Biochemist: The target is a UspA domain-containing protein from Magnoliopsida: MEQVDRRVGVAVDFSACSLKALKWAVDNVLRDGDSLILVAVRPEGHYEEGEMQLWEKTGSPLIPVSEFSDPIIMKKYGVKPDPETLDIVNTAAKQKQACIVAVMKILWGDPREKICEAIDNIPLSCLVIGNRGLGKLKRAILGSVSNYVVNNGACPVTVVKNVDNEHH

The starting nanobody is: QLQLVESGGGLVQPGGSLRLSCEASGFSIKDQVMYWYRQAPGKQRELVAFIEPLNLTHYADSVKGRFTISRDNAKNTVYLQMNSLRPEDTAIYYCAKPYSWADPKRNYWGKGTPVTVSS

Structural biologist: All the structures here are computed, so every effect on binding is a prediction rather than a measurement.

Biochemist: Numbering sequentially along each chain, what happens on changing the binder's leucine 54 to tyrosine, in CDR2?

Structural biologist: Predicted binding is weaker. The leucine nestles among the target's Arg7, Ser35, Ile37, Leu62 and Val101, with a backbone hydrogen bond to Arg7. The variant has no reliable pose, but a bulky, polar-tipped ring may fit this largely hydrophobic patch poorly. The starting design remains our template, the best design so far.

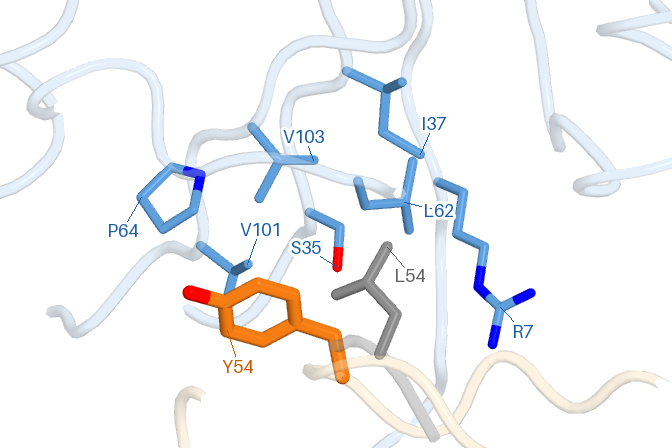
Leucine 54 to tyrosine, with the old side chain gray, the new one orange, and target residues including Arg7, Ile37 and Leu62 blue. In every panel, a dashed line is a polar contact in that particular model; the text goes by what most predictions agree on, which may be fewer bonds.

Biochemist: What about proline 53 to leucine together with leucine 54 to threonine?

Structural biologist: That variant comes out far behind in the prediction. The binder's Pro53 rests against target Leu62, and the edited complex cannot be modelled with confidence. Losing proline may loosen CDR2, while threonine offers less hydrophobic surface, but their effects cannot be separated.

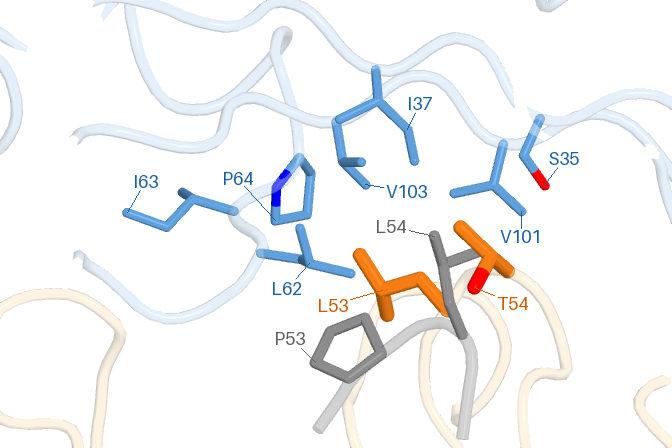
Proline 53 to leucine and leucine 54 to threonine, near target Ile37, Leu62 and Val101.

Biochemist: And leucine 56 to lysine, further along CDR2?

Structural biologist: The predicted effect is strongly negative. The leucine lies against the target's Leu62 and Ile122. Where lysine would sit is uncertain, though those hydrocarbon side chains presumably offer its charge no compensation for leaving water.

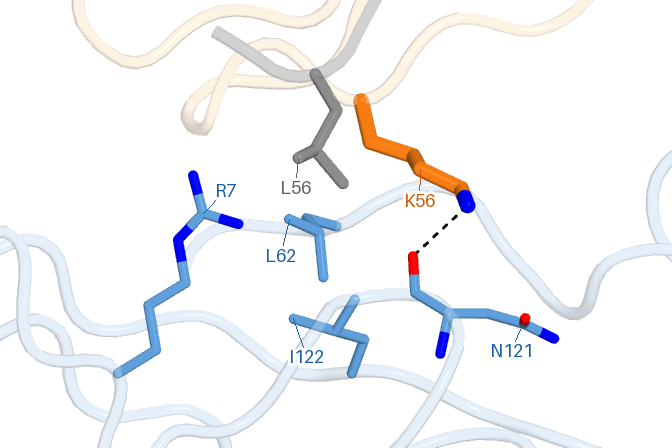
Leucine 56 to lysine, with target Arg7, Leu62, Asn121 and Ile122.

Biochemist: In CDR1, how does aspartate 31 to leucine fare?

Structural biologist: It comes out far ahead in the prediction. Aspartate only grazes the target's Pro64, whereas leucine packs against it. Proline's ring is nonpolar, so covering it with hydrocarbon is probably more favorable than approaching it with a carboxylate. This variant becomes the template.

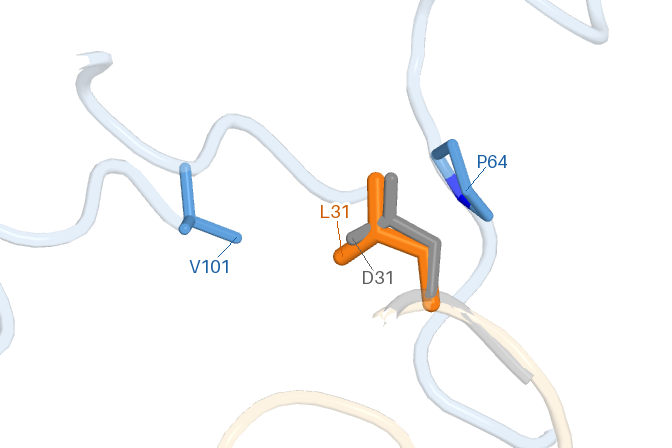
Aspartate 31 to leucine, beside target Pro64 and Val101.

Biochemist: With Leu31 in the binder, what does leucine 54 to aspartate do?

Structural biologist: Predicted binding is much weaker, and no dependable pose emerges. One might expect aspartate to pair with the target's Arg7, but the leucine also touches Ile37, Leu62 and Val101. Placing a charge among them likely costs more than any pairing returns.

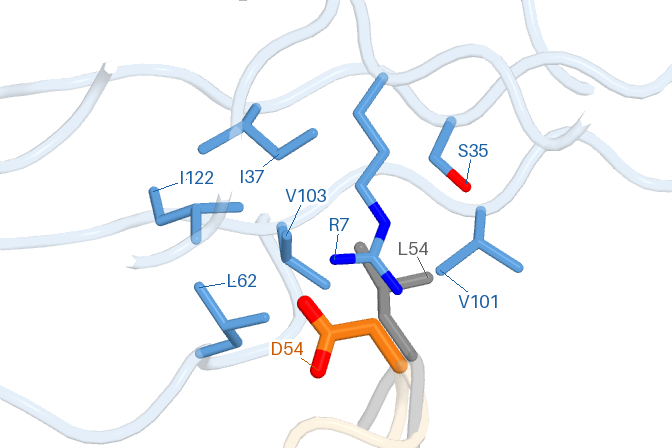
Leucine 54 to aspartate, overlaid on the template's pose, among target Arg7, Ile37, Leu62 and Val101.

Biochemist: How about leucine 56 to methionine?

Structural biologist: The predicted effect is negative. Methionine reaches the same target residues, Leu62 and Ile122, so the contacts alone do not explain it. Perhaps branched leucine fits more snugly and gives up less flexibility. The template keeps its leucine.

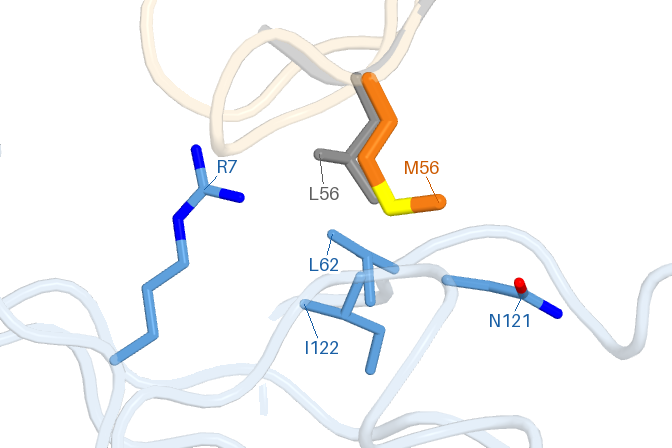
Leucine 56 to methionine, near target Leu62 and Ile122.

Biochemist: Suppose we combine leucine 54 to glycine with tryptophan 101 to phenylalanine, in CDR3?

Structural biologist: The pair falls far behind in the prediction. The template's Trp101 contacts the target's Pro61, Ile63, Pro64 and Glu67, with a backbone hydrogen bond to Tyr77. The variant cannot be placed reliably. Glycine removes the side chain from the patch around target Ile37 and phenylalanine shrinks the ring, so either could contribute.

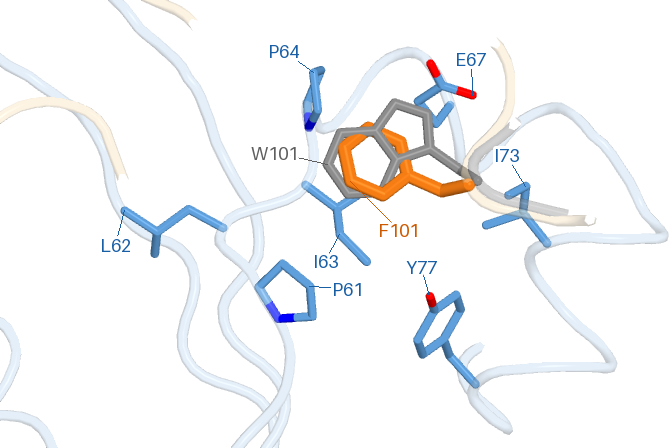
Tryptophan 101 to phenylalanine, with target Pro61, Ile63, Pro64, Glu67 and Tyr77.

Biochemist: What of leucine 54 to tryptophan, plus lysine 105 to asparagine in CDR3?

Structural biologist: The predicted effect is large and negative. The binder's Lys105 touches target Glu51 in the template, but the variant's contacts are uncertain. Tryptophan may be too large for the leucine's niche, which would agree with the tyrosine result, although this pair isolates neither edit.

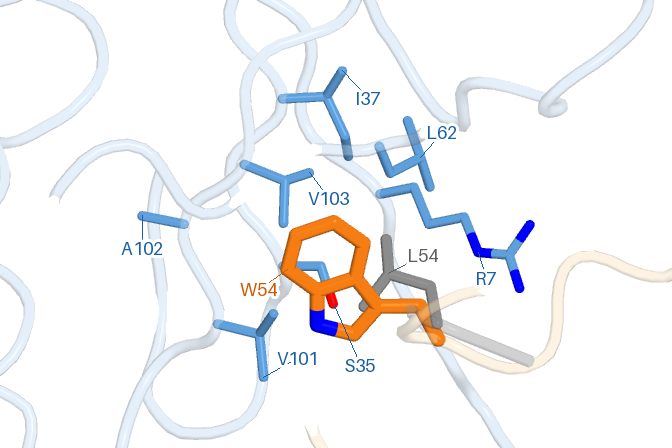
Leucine 54 to tryptophan, overlaid on the template's pose, among target Arg7, Ser35, Ile37 and Leu62.

Biochemist: And tryptophan 101 to tyrosine, again with lysine 105 to asparagine?

Structural biologist: This one comes out behind in the prediction. Tyrosine retains the tryptophan's partners, including the backbone hydrogen bond to target Tyr77, while Asn105 loses the contact with target Glu51 and finds no lasting replacement. The smaller ring, the lost contact or both might be responsible.

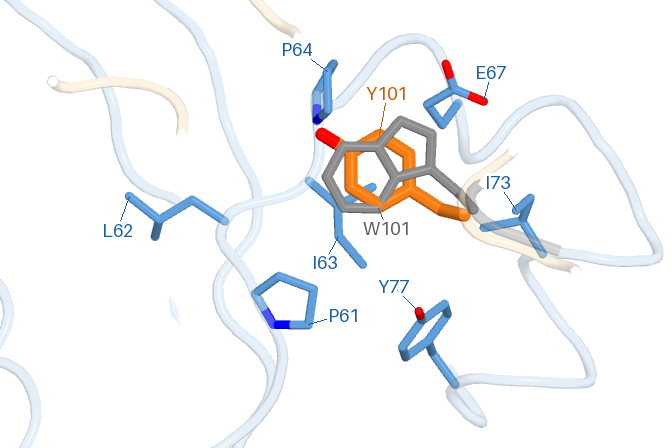
Tryptophan 101 to tyrosine, beside target Pro61, Ile63, Pro64, Glu67 and Tyr77.

Biochemist: What follows from tryptophan 101 to asparagine with proline 104 to leucine?

Structural biologist: Predicted binding is stronger. Asn101 still touches the target's Ile63 and Pro64, gives up Pro61, Glu67 and Tyr77, and forms a hydrogen bond to the backbone of Leu62. Where Pro104 leaned on target Lys76, Leu104 covers target Pro61.

Neighboring binder residues join in: Ser100 hydrogen-bonds to target Glu67, and Ala102 gains packing with target Ile63 and a backbone hydrogen bond to Glu67. CDR3 seems to resettle, sharing out the tryptophan's role. Neither edit can take sole credit, and both enter the template.

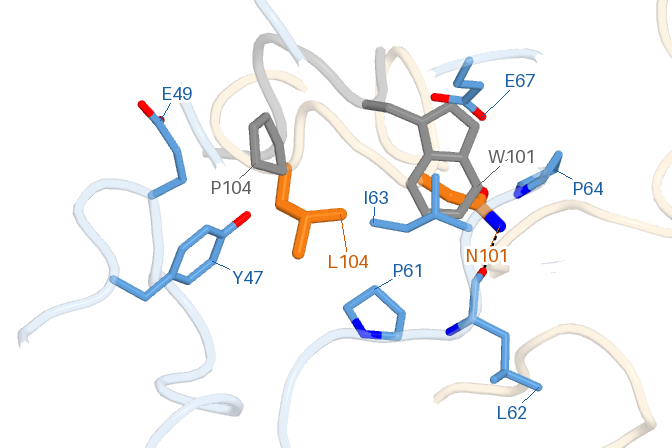
Tryptophan 101 to asparagine and proline 104 to leucine, with target Pro61, Leu62, Ile63, Pro64 and Glu67.

Biochemist: Back in CDR1, what about valine 33 to proline?

Structural biologist: It falls behind the new template in the prediction. Valine sits against target Pro61, while proline holds no consistent contact. The binder also loses packing from Glu52 to target Pro61 and from Pro53 to target Leu62, along with Ser100's hydrogen bond. Its Asn101 gains contacts with target Glu67 and Tyr77, apparently too little to compensate.

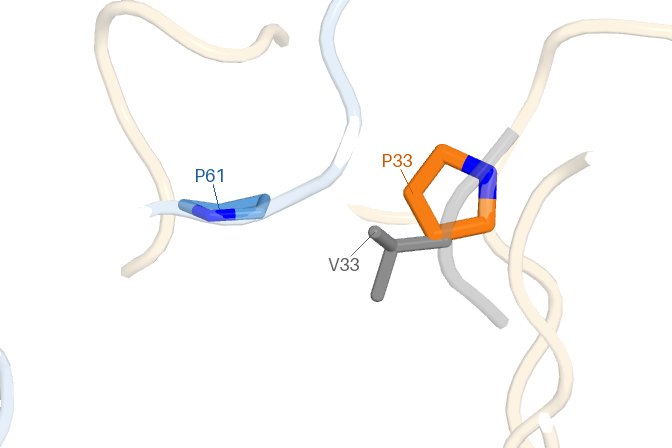
Valine 33 to proline, next to target Pro61.

Biochemist: How do lysine 30 to tryptophan in CDR1 and serine 100 to phenylalanine in CDR3 do together?

Structural biologist: Binding is predicted to be far weaker. Both rings find partners: Trp30 reaches target Val101, where lysine had no stable contact, and Phe100 meets target Glu67, Ile73 and Lys76. But the serine's hydrogen bond to Glu67 disappears, as do Asn101's bond to the target backbone and Leu104's contact with target Pro61. The added bulk plausibly disturbs the seating of CDR3, so neither edit is kept.

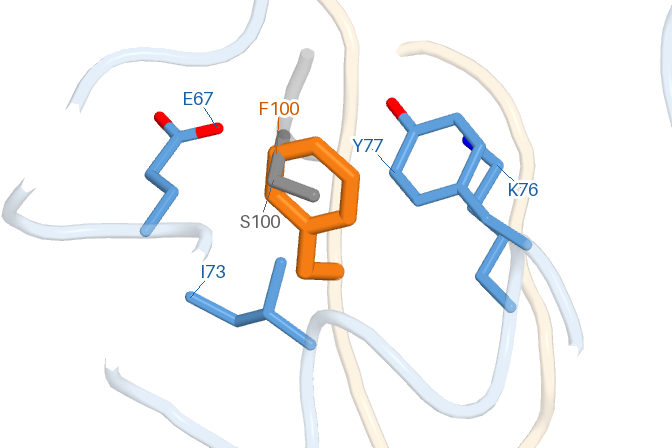
Serine 100 to phenylalanine, with the old binder overlaid on the new pose, near target Glu67, Ile73, Lys76 and Tyr77.

Biochemist: And phenylalanine 50 to tryptophan, in CDR2?

Structural biologist: The prediction is essentially unchanged. Phenylalanine touches the target's own Leu54, in a helix, and tryptophan makes no persistent contact. That suggests this interaction contributes little. The template stays as it is.

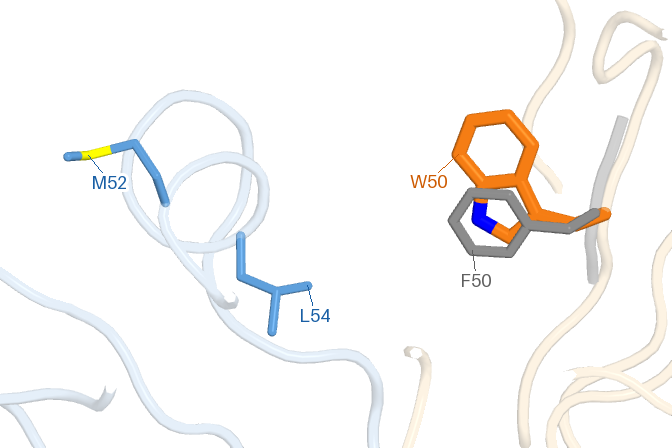
Phenylalanine 50 to tryptophan, with target Met52 and Leu54.

Biochemist: What about aspartate 103 to asparagine alongside lysine 105 to asparagine, in CDR3?

Structural biologist: They come out about level in the prediction. Binder residue 103 brushes target Lys76 either way. In this template Lys105 forms a salt bridge with target Glu49, whereas Asn105 merely skims Lys76. Meanwhile Asn101 gains a backbone hydrogen bond to target Glu67. The salt bridge may be dispensable, or its loss offset. Neither edit is carried forward.

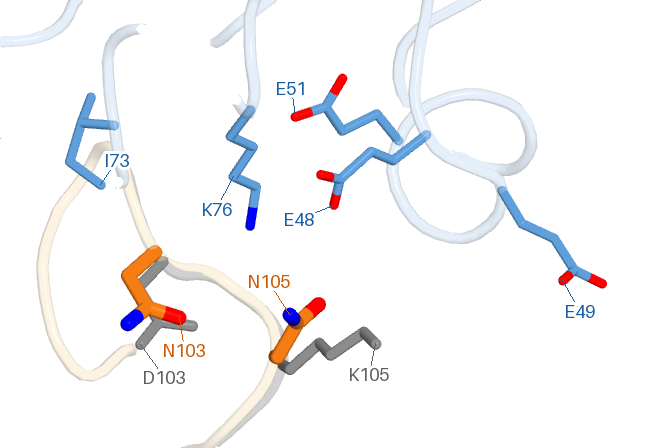
Aspartate 103 to asparagine and lysine 105 to asparagine, near target Glu49, Glu51 and Lys76.

Biochemist: What does lysine 30 to serine do?

Structural biologist: The predicted effect is about neutral. Neither side chain engages the target steadily, which probably explains the tolerance. The binder's Asn101 again picks up a backbone hydrogen bond to target Glu67, without evident benefit, and the template keeps lysine.

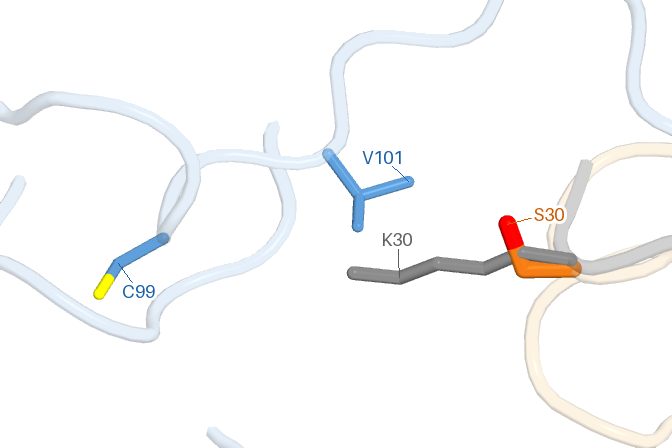
Lysine 30 to serine, with target Cys99 and Val101.

Biochemist: Which design ranks highest overall?

Structural biologist: The one combining aspartate 31 to leucine, tryptophan 101 to asparagine and proline 104 to leucine. Its interface is modelled with confidence, and its predicted binding is far stronger than the starting design's. Its sequence is: QLQLVESGGGLVQPGGSLRLSCEASGFSIKLQVMYWYRQAPGKQRELVAFIEPLNLTHYADSVKGRFTISRDNAKNTVYLQMNSLRPEDTAIYYCAKPYSNADLKRNYWGKGTPVTVSS

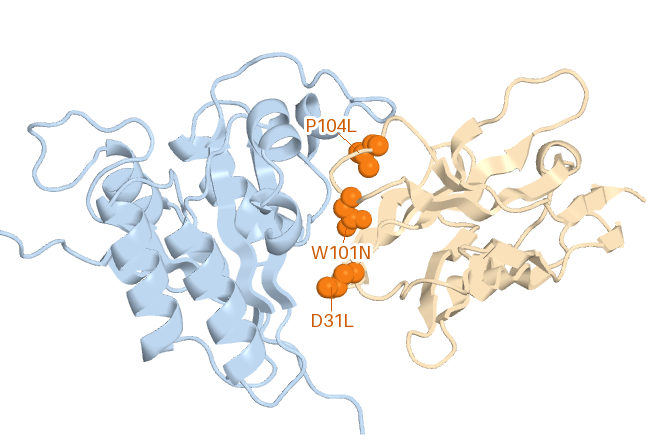
The whole final complex, with the target pale blue, the binder pale orange, and side chains that differ from the start as orange spheres.

Biochemist: So what does this target want from a binder?

Structural biologist: The predictions favor medium-sized hydrophobic side chains around the target's loop from Pro61 to Pro64. On the binder, that means Leu31 against target Pro64 and Val101, Val33 and Leu104 against Pro61, and Pro53, Leu54 and Leu56 around Leu62. Those last two leucines also reach the target's strands and Ile122, respectively.

They also favor polar partners for that loop's backbone, supplied by the binder's Glu52 and Asn101, the latter introduced together with Leu104. Small residues at binder positions 100 and 102 appear to suit the surface around target Glu67, while positions 30, 50, 103 and 105 tolerate some change.

They disfavor charge at binder positions 31, 54 and 56, aromatic bulk at 54, methionine at 56 and proline at 33. Paired edits also argue for caution about shrinking residue 54, or adding large rings at 30 and 100 at the expense of CDR3's hydrogen bonds.